Scientist: The target is a chemotaxis protein from Gammaproteobacteria: MTHFNLNEDQQDCLQELINVAMGQASDQLARYLDTFVYLKVPSIEQVSSSQISDTLKVEESAAAVVSQGFFGYEGIRGEALLVYQPKDSDRLADLLGYEPDELSVEEQIIDLSSILTTTFLNVFASQIDNQMSYSAPRFLSSAASNFSDHIEQHTFNWDLALKVKITYQVTDYSFNCDMILLIPESAIVNITQVIDRILEEF

The starting nanobody, numbered sequentially along its chain, is: QVQLVESGGGLVQAGGSLRLSCAASGSLSSSYPMGWYRQAPGKQRDFLAVINSVGKTKYADSVKGRFTISRDNAKNTAYLQMNSLKVEDTAVYYCAAIGPVTRTIDYWGQGTQVTVSS

Here is the predicted structure of the unmutated complex.
């Protein structure tokens, strides 16, 4: 067994950390975007390097993904991937408060992606007395061949990762997208130390 | 849906002992610290004891040495062993589950009456 192993209490605590961050992020996003934003986490799972590639395979040429690295103190780091379908982007300018020709659709997707990603991760980091910095977001073509190469370049040293899937839903704009957080095994060791502190403190 | 159900309360003579149980039903994780509180008539609800998922405990000074909190994570149950009971220990005793991240009480039990007679 080459996997990191969270015991049941550690996994439940991590789930609670994510749930609290989702609630706080939902409140902040609602104020920022002036509309209700619902977040839910359908899964937290351990994935191999081949499963990372399979998770992100796109059979349709129209899908869009924005990739953004995140880096905290104490070795906490990973890659955030927001996955959009073309129909999910019809009203982005309205949601973001832009005039119709102010930004391209790609720029709108990048802008929204950064807002969703950093709002959640900033809240998550503050819960654990940490602070995140971010790489520039990168728009990955819906022509998926460059997409797989990009992901493999960023994850090729990752035998195992923690995958956290968070679905954003903005019902008033008929908008959904998935954020996939990929956290390498080396960073999970550091998160486990934080979890153990939480479980040991009052 | 999480429910906390206290049992073991009742009437006891001063100097006696009682053991309270708090069974957590539903999906309450064993990662939740569990605590005991009490409320005498006309008074505020007072902290007594707490135990976290790794077995560390904390006690109010008023009960330290007389009360012992423990837990059985397999049964998802917390216990309060109360020894050398005094008339002033008469109260409704409440179980609580404390969020491990929020540090707030997320769930309360209904309470069980403990009455200590002289």
């Amino acid at each position: 067994m080459t996997h990191f192993n969270l015991n049941e209490d550690q996994q439940d605590c991590l789930q609670e950390l994510i749930n609290v961050a989702m609630g706080q992020a939902s409140d902040q996003l609602a104020r920022y975007l002036d509309t209700f934003v619902y977040l839910k986490v359908p899964s937290i799972e351990q994935v191999s390097s081949s499963q990372i590639s399979d998770t992100l395979k796109v059979e349709e040429s129209a899908a869009a993904v924005v990739s953004q690295g995140f880096f905290g103190y104490e070795g906490i780091r990973g890659e955030a991937l927001l996955v959009y379908q073309p129909k999910d982007s019809d009203r982005l300018a309205d949601l973001l408060g832009y005039e119709p020709d102010e930004l391209s659709v790609e720029e709108q997707i990048i802008d929204l992606s950064s807002i969703l990603t950093t709002t959640f991760l900033n809240v998550f980091a503050s819960q654990i007395d940490n602070q995140m910095s971010y790489s520039a977001p990168r728009f990955l073509s819906s022509a998926a061949s460059n997409f797989s190469d990009h992901i493999e370049q960023h994850t090729f040293n990752w035998d195992l990762a923690l995958k956290v899937k968070i679905t954003y839903q903005v019902t008033d704009y008929s908008f959904n997208c998935d954020m996939i957080l990929l956290i390498p095994e080396s960073a999970i060791v550091n998160i486990t130390q934080v979890i153990d502190r939480i479980l040991e403190e009052f | 849906q999480v429910q906390l159900v206290e049992s073991g309360g009742g009437l006891v003579q001063a100097g006696g002992s009682l053991r309270l149980s708090c069974a957590a039903s539903g999906s309450l994780s064993s990662s939740y610290p569990m605590g005991w509180y009490r409320q005498a008539p006309g008074k505020q609800r007072d902290f007594l004891a707490v135990i976290n998922s790794v077995g560390k405990t904390k006690y109010a000074d008023s009960v330290k040495g007389r009360f012992t909190i423990s837990r059985d994570n397999a049964k998802n149950t917390a216990y309060l062993q109360m020894n050398s009971l005094k008339v002033e220990d008469t109260a409704v005793y409440y179980c609580a589950a404390i969020g491990p991240v929020t540090r707030t009480i997320d769930y309360w039990g209904q309470g069980t009456q403990v009455t200590v007679s002289s």

Colleague: All structures and outcomes here are computed predictions, plausible but unconfirmed by measurement.

Scientist: What does Ser31Phe + Tyr32Val + Thr57Pro do to the binder?

Colleague: Predicted affinity decreases. In the starting design, Ser31 in the CDR1 loop rests against the target's Asp9, while Tyr32 and Thr57 only graze the target's Glu16 and Phe202, respectively. The candidate has no reliable pose, so its contacts are unknown. Phenylalanine may crowd Asp9, or proline may distort the CDR2 loop.

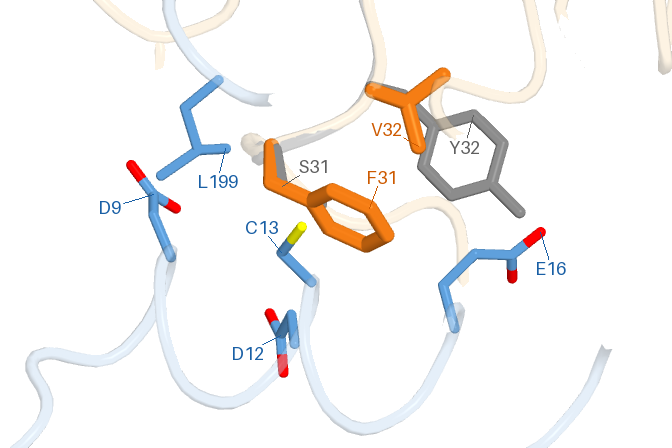
Ser31Phe + Tyr32Val near target Asp9, Asp12 and Glu16, with old side chains gray, new ones orange and target residues blue. The close-ups each come from a single predicted structure, whose polar contacts are dashed; the text goes by what most predictions agree on, which may be fewer bonds.

Scientist: How about Asn52Lys + Thr57Ser + Val101Ala?

Colleague: That is expected to hurt. The binder's Asn52 hydrogen-bonds to the target backbone at Leu199 and Glu200, and Val101 in CDR3 lies against the target's helical Glu16, Leu17 and Val20. No clear placement emerges afterward. Lysine is probably too long for those bonds, and alanine would cover less of the helix.

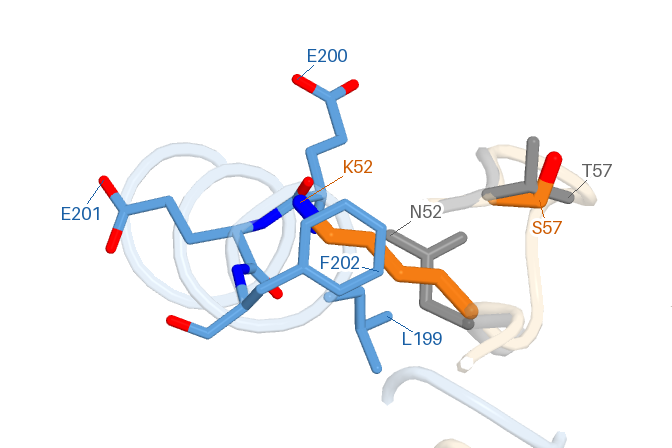
Asn52Lys + Thr57Ser overlaid on the earlier pose, beside target Leu199, Glu200 and Phe202.

Scientist: And Val50Phe + Arg103Val?

Colleague: The modelled interface deteriorates. Both original residues touch the target's terminal Phe202. Arg103 also forms a salt bridge with target Glu201 and hydrogen-bonds to the backbone of Ile198, Glu201 and Phe202. The new pose is uncertain, but a valine side chain cannot supply those polar interactions, and phenylalanine at 50 may be too bulky.

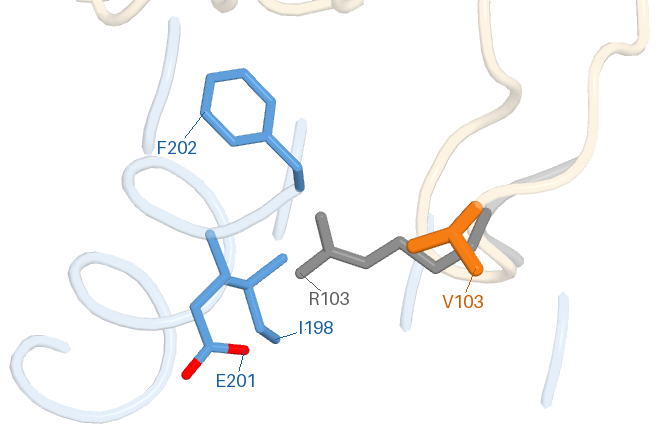
Arg103Val on the earlier pose, with target Ile198, Glu201 and Phe202.

Scientist: What happens with Ser53Arg + Val54Lys + Arg103Phe?

Colleague: It lowers predicted affinity. Originally, Ser53 skims the target's Asp9 and Leu199, and Val54 leans on its Glu200. Positive charges might seem suited to these acidic neighbours, yet the candidate cannot be placed with confidence. Losing the hydrogen bonds of Arg103 may outweigh any attraction, though the mutations are not separated.

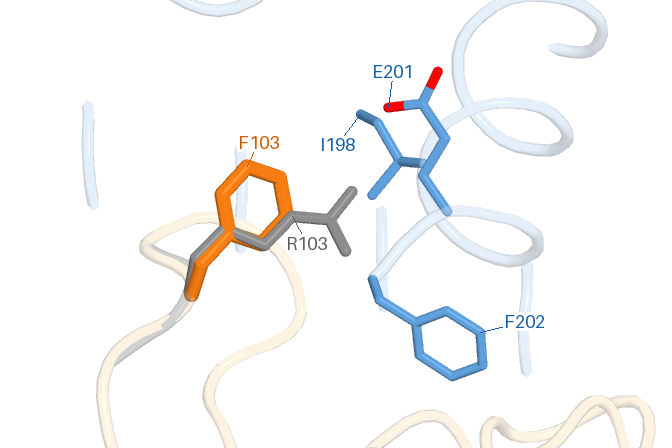
Arg103Phe superimposed on the earlier pose near target Ile198, Glu201 and Phe202.

Scientist: What about Asn52Tyr + Thr57Val + Lys58His?

Colleague: This combination is expected to hurt. The binder's Asn52 and Lys58 both sit against target Phe202, with Thr57 at the fringe. Rings could in principle stack on that phenylalanine, but there is no dependable pose to show it. Tyrosine probably cannot reproduce the short reach from asparagine to the target backbone.

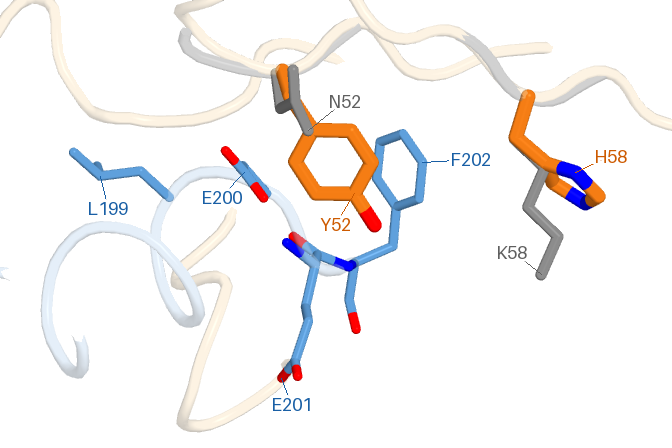
Asn52Tyr + Lys58His on the earlier pose, alongside target Leu199 through Phe202.

Scientist: How does Ser31Arg + Arg103Trp fare?

Colleague: Predicted affinity falls. Ser31 gives way to a much longer residue beside target Asp9, and the flexible, charged Arg103 to a rigid ring system beside the target's tail. The resulting contacts are unresolved. Tryptophan seems poorly suited to a site lined with backbone oxygens, although either mutation could be responsible.

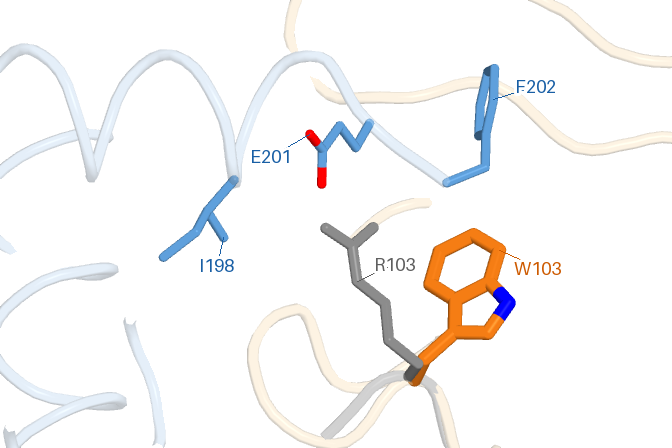
Arg103Trp laid over the earlier pose, with target Ile198, Glu201 and Phe202.

Scientist: And Ser29Glu + Ser30Phe + Ile51Lys?

Colleague: The modelled interface worsens, so the starting design remains the current lead. Its Ser29 hydrogen-bonds to target Asp12 and its Ser30 to target Asp9, while Ile51 hardly meets target Phe202. Without a trustworthy new pose, I can only infer that glutamate repels Asp12, phenylalanine forfeits the hydroxyl's bond, or lysine disturbs the nanobody's own packing.

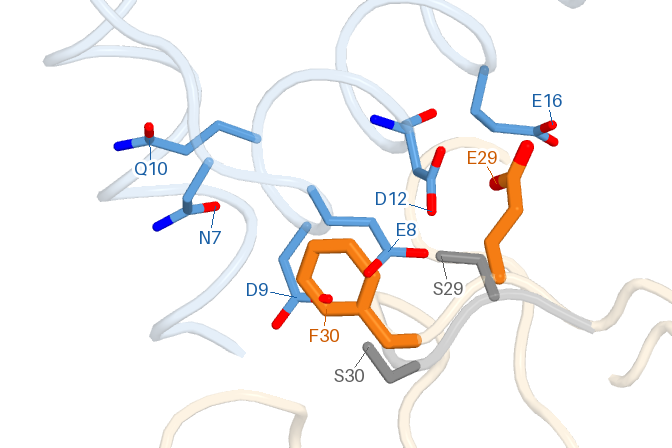
Ser29Glu + Ser30Phe on the earlier pose, near target Glu8, Asp9 and Asp12.

Scientist: What comes of Ile51Met + Gly99Arg?

Colleague: Predicted affinity increases, and this becomes the current lead. Gly99 has no stable target contact, whereas Arg99 lies against target Glu16. More of CDR3 engages that glutamate too: Pro100 touches it, and Val101 and Thr102 hydrogen-bond to it through their backbones. The binder's Asp106 also no longer holds a like charge close to it. Met51 makes no lasting contact, so arginine complementing the acidic helix is the likelier explanation, but neither mutation appears alone.

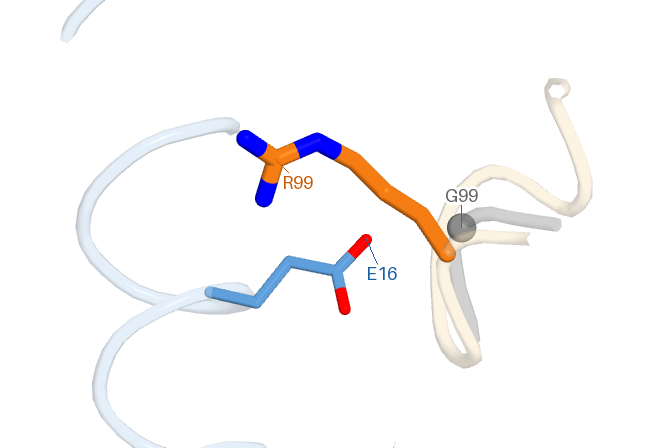
Gly99Arg beside target Glu16.

Scientist: What does Ser31Ala do on that background?

Colleague: It is expected to hurt badly. In the current lead, Ser31 nestles against target Asp9 and bonds to it through its backbone. Alanine could in principle do both, yet the candidate has no convincing pose. The contacts don't explain so large a loss.

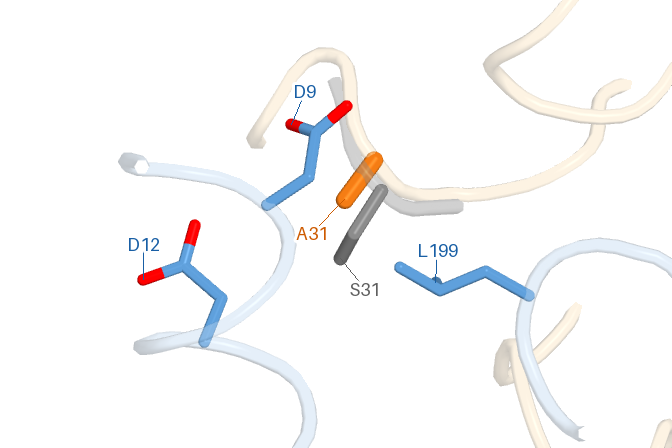
Ser31Ala overlaid on the earlier pose, with target Asp9, Asp12 and Leu199.

Scientist: How about Asn52Thr + Arg99Lys + Val101Pro?

Colleague: The modelled interface deteriorates sharply. The binder's Val101 covers target Glu16 and Leu17 and makes a backbone hydrogen bond to Glu16, for which proline lacks the amide hydrogen. Threonine may also fall short of the target backbone that Asn52 reaches, and lysine may fit Glu16 differently from arginine. With the new placement uncertain, these remain inferences.

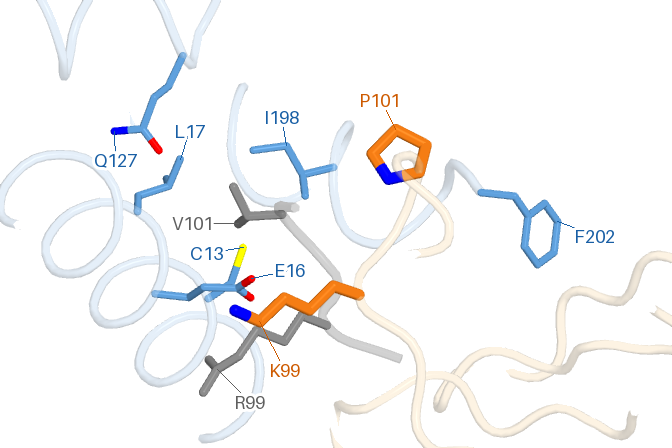
Arg99Lys + Val101Pro on the earlier pose, near target Cys13, Glu16 and Leu17.

Scientist: And Arg103Lys?

Colleague: That is expected to help, and it joins the current lead. At this stage, Arg103 has a salt bridge to target Glu201 and a hydrogen bond to the Phe202 backbone. Lys103 trades these for bonds to the target backbone at Ile198 and Glu201, while still resting on Phe202. The salt bridge thus appears dispensable, and lysine's compact charged tip may fit better among the backbone oxygens where the helix ends.

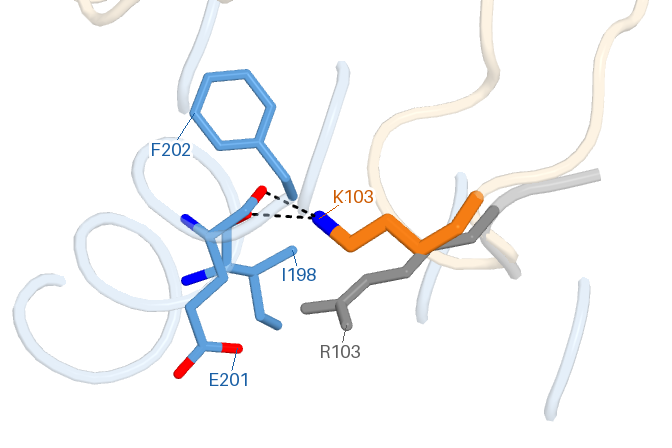
Arg103Lys with target Ile198, Glu201 and Phe202.

Scientist: What is the effect of Ser30Leu + Val50Arg?

Colleague: Predicted affinity drops steeply. Leucine lacks the hydroxyl with which Ser30 can bond to target Asp9, and arginine puts a long, charged chain where Val50 offers target Phe202 a small nonpolar surface. Either could explain why no well-defined complex emerges.

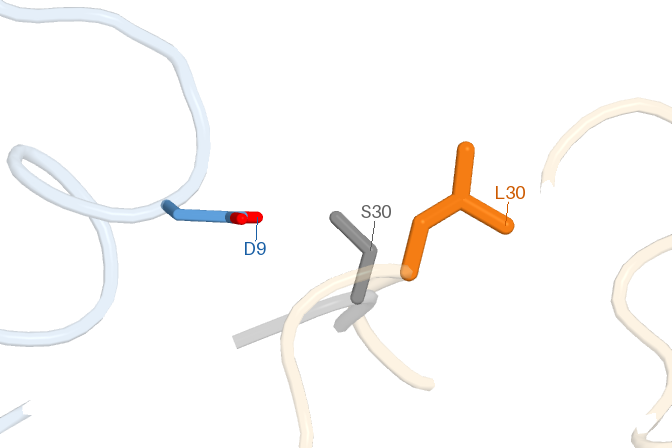
Ser30Leu superimposed on the earlier pose beside target Asp9.

Scientist: What about Ser53Ala?

Colleague: Predicted affinity is essentially unchanged, so the current lead keeps serine. Either residue only brushes the target's Asp9 and Leu199, which suggests that the hydroxyl contributes little here.

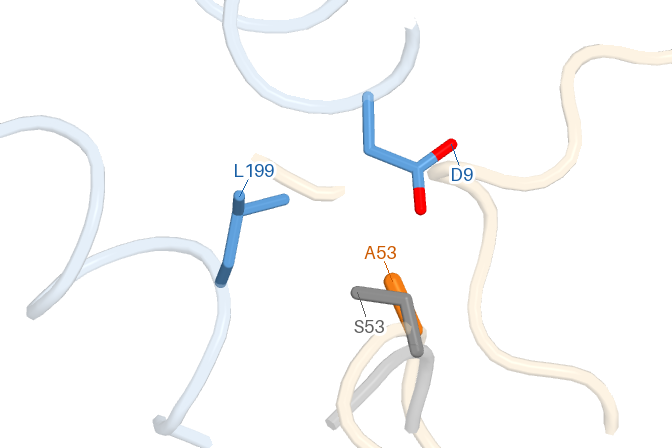
Ser53Ala near target Asp9 and Leu199.

Scientist: And Ser53Leu + Lys56Asn?

Colleague: The modelled interface deteriorates greatly. The binder adopts a different pose, with Leu53 against the target's Glu16 and Leu17 instead of near Asp9 and Leu199. Asn56 loses the contact that Lys56 makes with target Phe202. Leucine may be too large for the original site, or the shorter asparagine may loosen the hold on the tail.

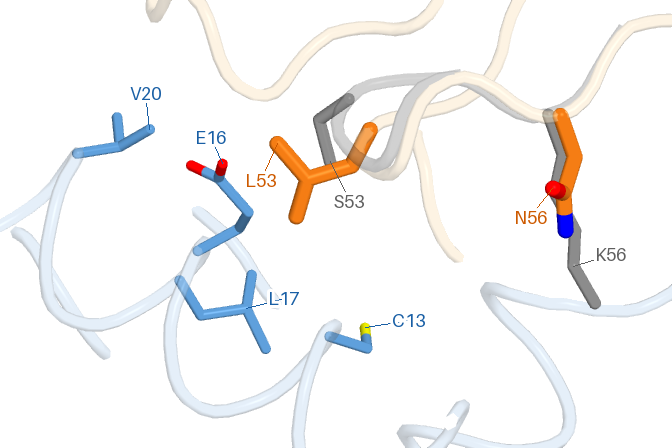
Ser53Leu + Lys56Asn, with the earlier binder laid onto the candidate's pose, near target Cys13, Glu16, Leu17 and Val20.

Scientist: How does Thr104Glu fare?

Colleague: The modelled interface is about as good as before, and the mutation is not kept. Neither residue has a persistent target contact, which probably explains why an added negative charge is tolerated despite the acidic site.

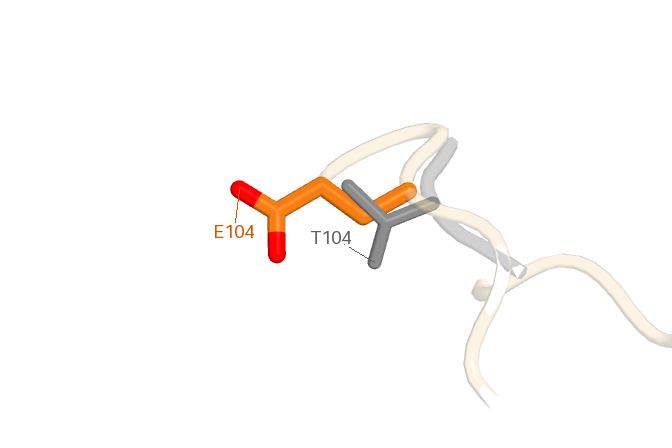
Thr104Glu, with no target residue near enough to draw.

Scientist: What happens with Ser31Ala + Pro33Ile + Ser53Ala?

Colleague: The modelled interface improves, making this the current lead. Ile33 reaches target Phe202, whereas Pro33 has no steady partner. Ala31 retains its packing and backbone bond with target Asp9, Ala53 stays peripheral, and the binder's Thr102 gains a further hydrogen bond to target Glu16. Extra nonpolar contact from isoleucine is a plausible cause, but Pro33Ile is never isolated. Ser31Ala alone is expected to hurt an earlier lead badly, so its effect seems to depend on the surrounding sequence.

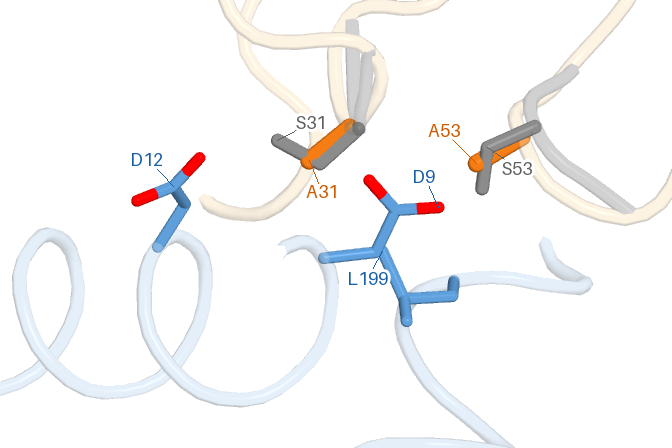
Ser31Ala + Ser53Ala beside target Asp9, Asp12 and Leu199.

Scientist: Which design is best overall?

Colleague: The one carrying Ser31Ala + Pro33Ile + Ile51Met + Ser53Ala + Gly99Arg + Arg103Lys. Its predicted affinity is far higher than the starting design's, with moderate confidence in the modelled interface. Its sequence is: QVQLVESGGGLVQAGGSLRLSCAASGSLSSAYIMGWYRQAPGKQRDFLAVMNAVGKTKYADSVKGRFTISRDNAKNTAYLQMNSLKVEDTAVYYCAAIRPVTKTIDYWGQGTQVTVSS

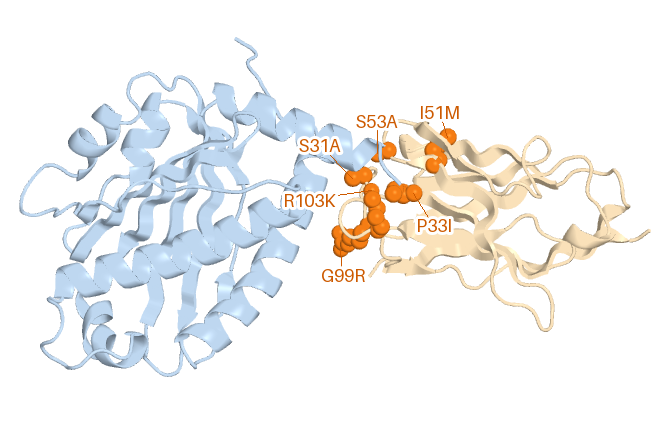
The whole final complex, with the target pale blue, the binder pale orange and side chains that differ from the start as orange spheres.

Scientist: So what does this target want from a binder?

Colleague: The predictions favor engaging both its acidic helix and its tail. On the helix, they favor small hydrogen-bonding side chains at binder positions 29 and 30, facing target Asp12 and Asp9, and a small residue at 31, where alanine suits only some contexts. Around target Glu16, they favor a CDR3 with a positive Arg99, Pro100 packed close, and Val101 and Thr102 offering backbone hydrogen bonds.

At the tail, the preferred binder surrounds target Phe202 with nonpolar Ile33 and Val50 and the long chains of Lys56 and Lys58. It bonds to the target backbone through a short, polar Asn52 and a flexible, positive residue at 103, preferably lysine.

The predictions disfavor candidates with bulky residues at binder positions 30, 31, 50 or 53, an acid at 29, proline at 101, a replacement for Asn52, or a hydrophobic residue at 103. Those warnings all come from combined mutations, so each individual one is an inference.